# Side-chain replacements in a helical minibinder against ribosomal protein uS10

An exposed stretch of β-strands poses a mixed chemical problem: a binder has to cover nonpolar side chains while accommodating the charges and backbone groups that lie among them. The site considered here, on small ribosomal subunit protein uS10, was such a surface, bordered by proline-containing loops.

Target sequence: MNTKVEGKGEPEIQQQMNRIRVTLNSPDVKKLEKVCSDLIRAAKENAVQVNGPVRMPTKTLRITTRKTPCGEGSKTWDRFQMRIHKRIIDLKSTSEIVKKITAIGISPGVDIEFTIANS

Starting minibinder: ESEYERFFRKMAGMNAAELQALLDDVEAQFRRESGPPDEDQYLLLRQIRAVLEAKRLEELLNQ

Structures and binding effects alike were computed by a predictive model, and none was measured.

The binder had three helices. Helix 1 lay mainly against target residues D78 to M82, helix 2 followed the target from I63 to P69, and helix 3 reached across target L61, N25 and D111. Each variant was made from, and compared with, the best design up to that point, called the template.

## 1. E3→R

With E3→R in helix 1, predicted binding was reduced. The glutamate had rested against target Q81 and hydrogen-bonded to its backbone, whereas the arginine variant could not be placed reliably. Arginine is longer, oppositely charged and unable to serve as the same kind of acceptor, so it may have failed to reproduce that bond.

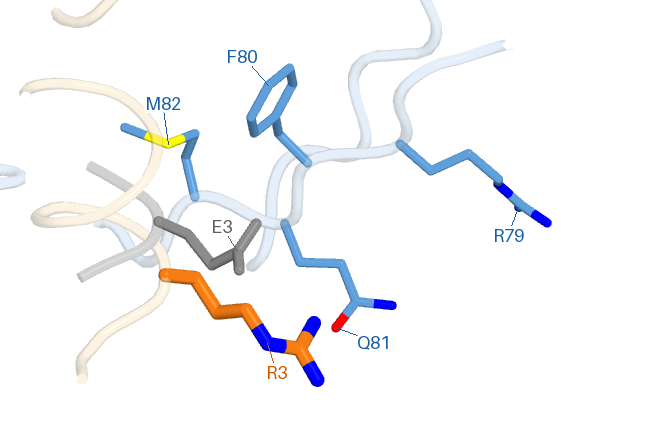
Binder replacement E3→R, with the old side chain in gray, the new one in orange, and target R79, F80, Q81 and M82 in blue. The close-ups each come from a single predicted structure, whose polar contacts are dashed; some don't hold up in repeat predictions, and the text doesn't count them.

## 2. F30→A

The replacement F30→A in helix 2 was predicted to be damaging. The phenylalanine ring had covered target I63, and with alanine the model found no convincing arrangement of the complex. A methyl group was probably too small to shield this nonpolar strand residue from water.

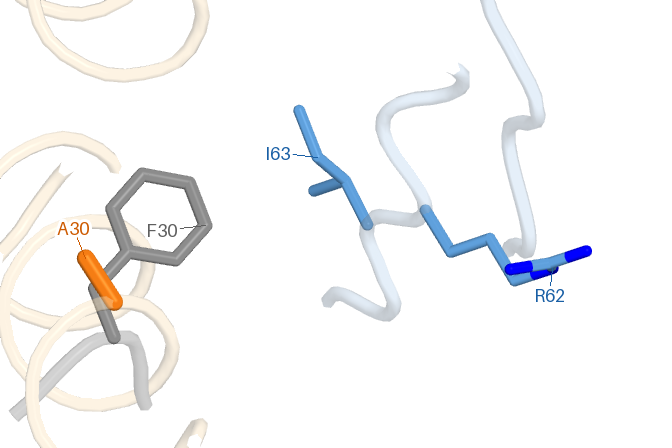
Binder replacement F30→A beside target R62 and I63.

## 3. L43→V

Predicted binding was improved by L43→V in helix 3. Leucine had touched target N25 and D111, and valine kept those neighbors while also meeting target I84. The shorter, β-branched side chain may have let the helix settle more snugly against the strands. This variant became the template.

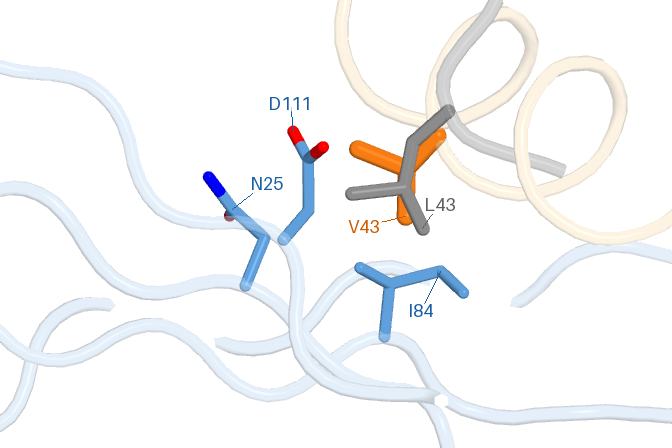
Binder replacement L43→V with target N25, I84 and D111.

## 4. L22→K and D25→G

Together, L22→K and D25→G in helix 2 made the design much less likely to bind, by the model. Leucine had leaned on target T65, while lysine instead hydrogen-bonded to the backbone of target R66. Aspartate had only grazed target T64 and T65, and glycine made no lasting contact.

Elsewhere, binder K10 lost its contacts with target F80 and the R66 backbone. Binder Y4 left target D28, which now lay near the like charge of binder E5, although binder D40 gained a salt bridge to target K59. Lost nonpolar packing and a helix loosened by glycine were both plausible causes, and the pair could not separate them.

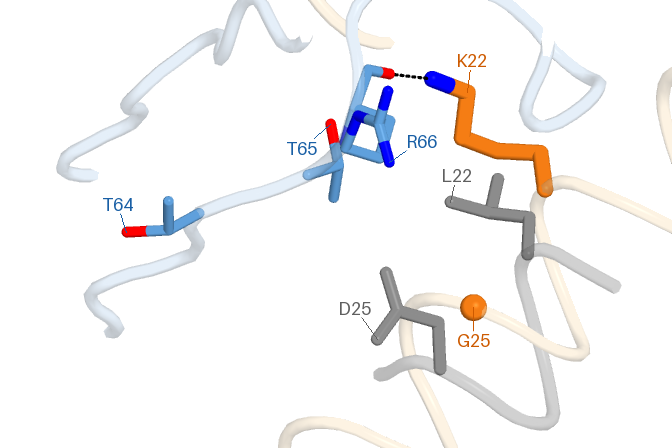
Binder replacements L22→K and D25→G near target T64, T65 and R66.

## 5. A50→Y

For A50→Y in helix 3, the predicted effect was positive. Neither alanine nor tyrosine held a consistent contact with the target in this comparison, so the contacts did not explain the gain. Y50 joined V43 in the template.

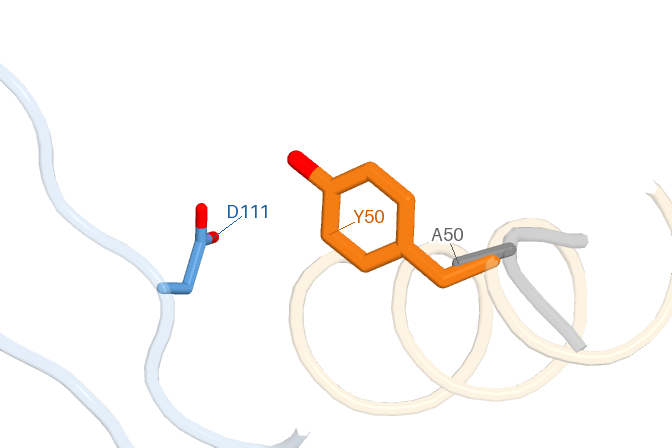
Binder replacement A50→Y, shown with target D111.

## 6. Q41→G

Q41→G, also in helix 3, reduced predicted binding. Both residues merely brushed target L61. The variant even gained a contact between binder Q29 and target T64, and a salt bridge between binder D40 and target K59. The cost may therefore have arisen within the binder, since glycine's flexible backbone tends to destabilize a helix.

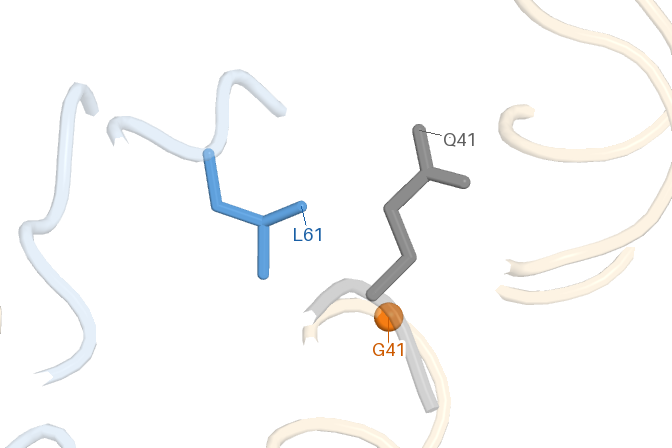
Binder replacement Q41→G next to target L61.

## 7. E3→I

The replacement E3→I was predicted to be severely damaging. Isoleucine lay against target F80 but gave up glutamate's contact with target Q81, including the backbone hydrogen bond. Alongside the arginine result, this suggested that position 3 needed a hydrogen-bond acceptor, for which nonpolar contact was a poor substitute.

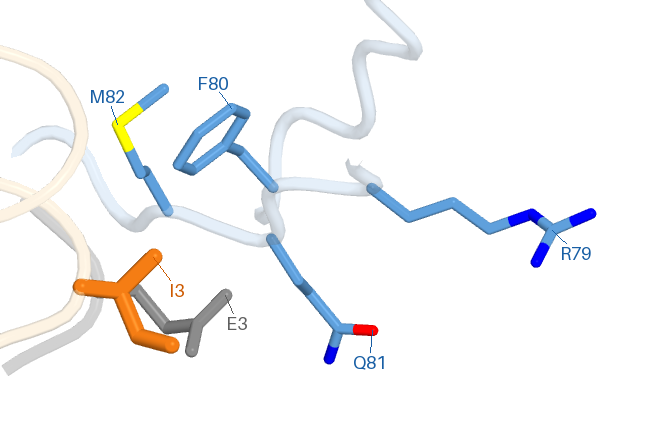
Binder replacement E3→I with target R79, F80, Q81 and M82.

## 8. F7→I

With F7→I in helix 1, predicted binding was greatly reduced. Phenylalanine had spanned the nonpolar patch formed by target I63, F80 and M82, and the isoleucine variant had no dependable docked position. Although also hydrophobic, isoleucine presumably lacked the reach and flat face needed to cover this patch.

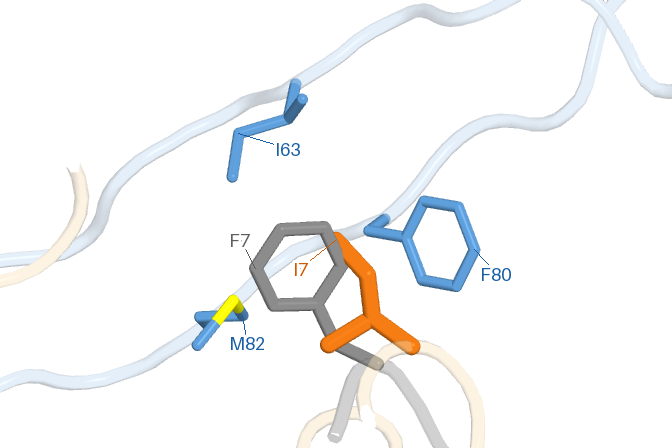
Binder replacement F7→I among target I63, F80 and M82.

## 9. F30→Y and D38→Q

Combining F30→Y in helix 2 with D38→Q in the following loop had a negative predicted effect. Phenylalanine had sat against target I63, but tyrosine only skimmed target L61, R62 and I63, and binder V26 lost its own contact with I63. Glutamine gave up the aspartate's salt bridge to target K59 without finding another steady partner. The added hydroxyl may have disturbed the nonpolar packing, though neither replacement was tested alone.

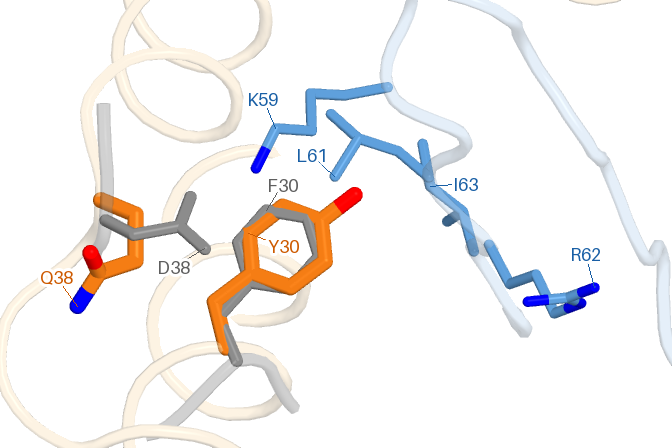
Binder replacements F30→Y and D38→Q with target K59, L61, R62 and I63.

## 10. R6→V

R6→V in helix 1 left the design less likely to bind, by the model. Valine preserved the contact with target F80 but not arginine's hydrogen bond to the backbone of target R79. A salt bridge appeared between binder E5 and target K30, apparently without compensating. Arginine seemed to suit this position because it offered both a hydrocarbon stem and a hydrogen-bonding tip.

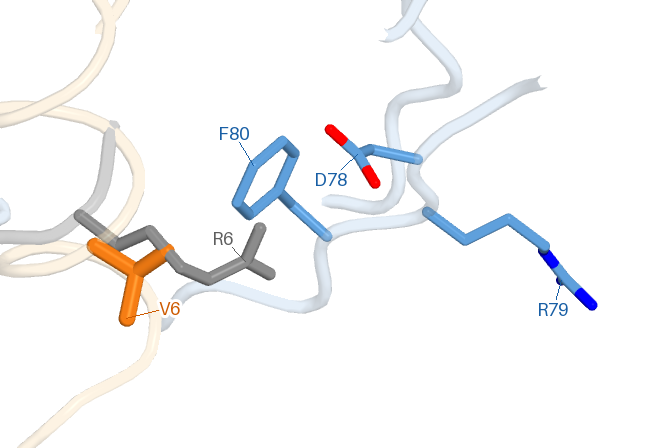
Binder replacement R6→V beside target D78, R79 and F80.

## 11. F8→E and D38→Q

The pairing of F8→E in helix 1 with D38→Q in the loop was predicted to be advantageous. Position 8 had no persistent target contact before or after, and position 38 again lost its salt bridge to target K59. Binder E39 gained a hydrogen bond to target N25, while binder Q47 stopped packing against target G109.

These shifts gave no clear explanation, and neither replacement could be credited alone. They did suggest that the salt bridge from position 38 was dispensable in this setting. Both E8 and Q38 were carried into the template.

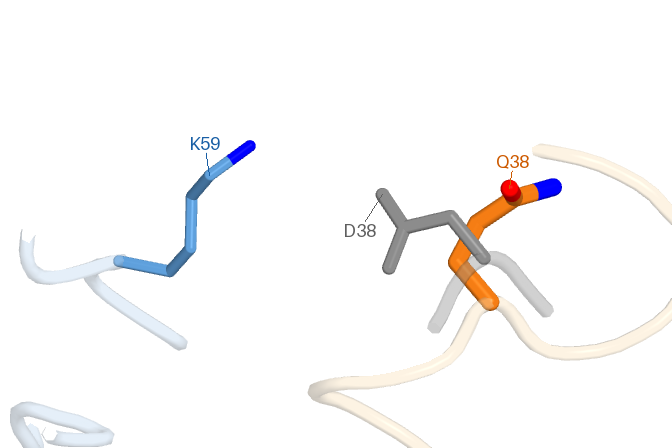
Binder replacement D38→Q, shown with target K59.

## 12. E3→D

After E3→D, predicted binding was essentially unchanged. Aspartate retained the contact and backbone hydrogen bond with target Q81, and touched target F80 in place of M82. Set against arginine and isoleucine, this supported the idea that the carboxylate mattered more than its exact reach. The template kept E3.

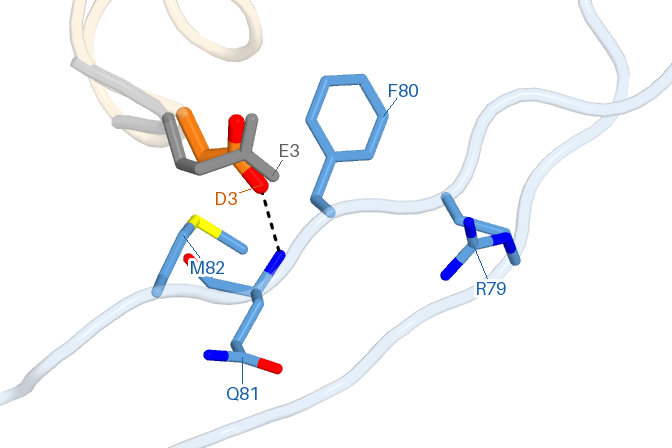
Binder replacement E3→D near target R79, F80, Q81 and M82.

## 13. E18→N

E18→N in helix 2 was predicted to be tolerated, with no clear gain or loss. Both side chains rested on target P69, a contact that seemed not to require a negative charge. E18 stayed in the template.

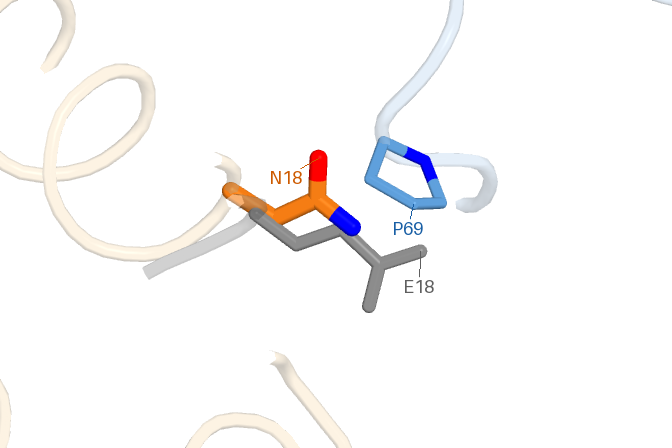
Binder replacement E18→N next to target P69.

## 14. V26→F

Predicted binding was reduced by V26→F in helix 2. Phenylalanine kept valine's contact with target I63 and extended to T65, but its neighbors rearranged. Binder F7 lost contact with target I63, and binder L22 with target T65. Binder K10 exchanged its hydrogen bond to T65 for simple packing, while binder R6 gained a salt bridge to target D78. The larger ring probably crowded a region that was already well filled.

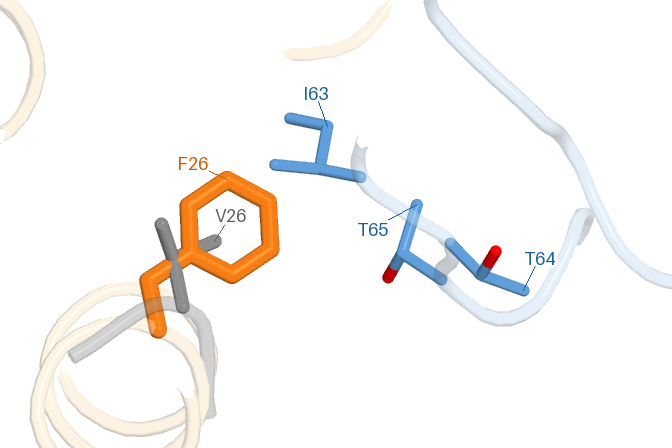
Binder replacement V26→F with target I63, T64 and T65.

## 15. F7→Y and D40→K

The predicted effect of F7→Y in helix 1 together with D40→K in helix 3 was strongly negative. In the template, F7 had covered target I63, F80 and M82, and D40 had lain against target K59, L61 and I84. The variant's placement was too uncertain to reveal new contacts. A hydroxyl in the nonpolar patch, a positive charge beside target K59, or both could have been responsible.

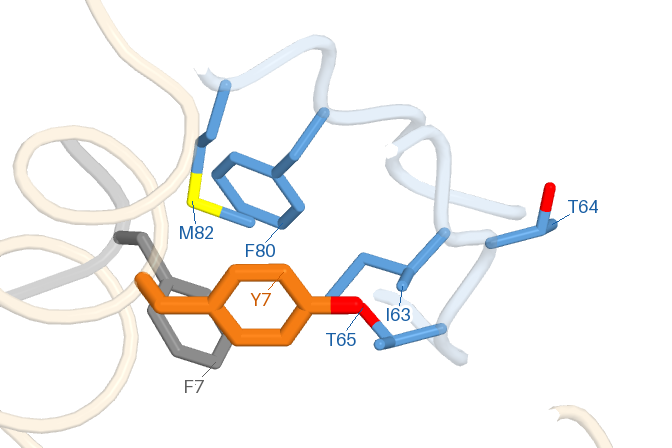
Binder replacement F7→Y, with the variant laid onto the earlier design's pose, beside target I63, T64, T65, F80 and M82.

## 16. E3→L and V43→Q

With E3→L in helix 1 and V43→Q in helix 3, the design was far less likely to bind, by the model. Glutamate had bonded to the backbone of target Q81 and touched M82, while valine had fitted against target N25, I84 and D111. No trustworthy complex emerged for the variant. Removing the carboxylate fitted the earlier losses at position 3, but a longer, polar side chain at position 43 may also have contributed.

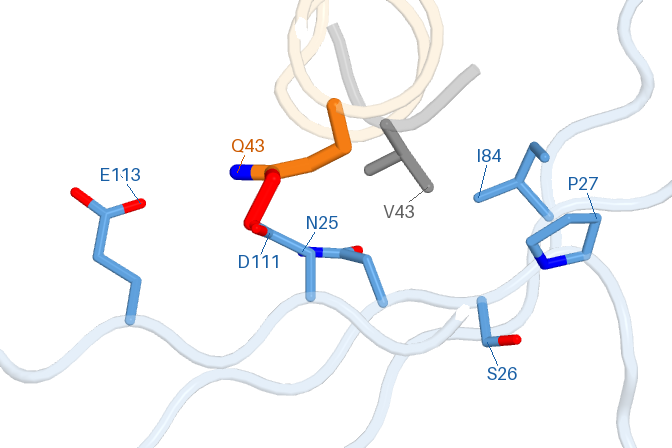
Binder replacement V43→Q with target N25, S26, P27, I84, D111 and E113.

## The best design

The best design was variant 11, which differed from the start by F8→E, D38→Q, L43→V and A50→Y. Its predicted binding was greatly improved over the starting design, and its interface was modelled with confidence.

Final sequence: ESEYERFERKMAGMNAAELQALLDDVEAQFRRESGPPQEDQYVLLRQIRYVLEAKRLEELLNQ

In this complex, binder Y50 rested on target P108, a contact that had not been steady when the tyrosine was introduced. Binder Q47 hydrogen-bonded to the backbone of neighboring target G109.

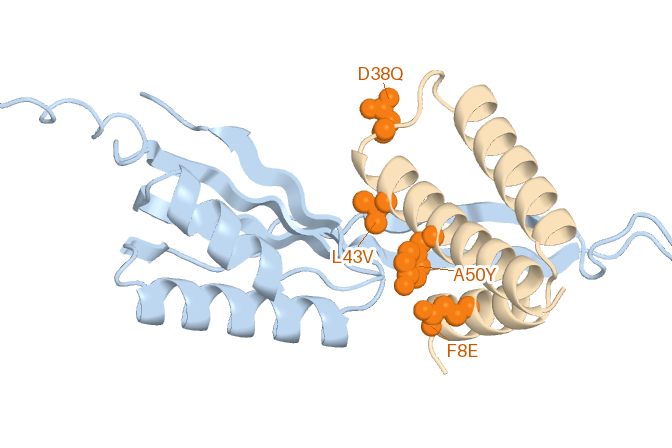
The whole final complex, with the target in pale blue, the binder in pale orange, and side chains that differ from the start as orange spheres.

## What this target wants from a binder

The predictions favored a closely fitted nonpolar center, with binder F7 over target I63, F80 and M82, and binder F30 and a compact V26 beside I63. Binder L22 and L44 extended this surface, though neither was varied alone. On helix 3, valine was preferred to leucine at position 43, near target I84, and tyrosine to alanine at position 50.

Around that center, the model favored polar side chains that reached the target's backbone: glutamate or aspartate at binder position 3 for target Q81, and arginine at position 6 for target R79. Binder K10, Q29 and Q47 also bonded to the backbone but were never replaced. Position 18 accepted a neutral amide, and E8 and Q38 were favored as a pair.

The predictions argued against removing the carboxylate at binder position 3, shrinking F7 or F30, shortening R6 to valine, placing a bulky ring at position 26, or putting glycine at helical position 41. Tyrosine at 7 or 30, lysine at 22 or 40, glycine at 25 and glutamine at 43 also called for caution, although each appeared only alongside another replacement.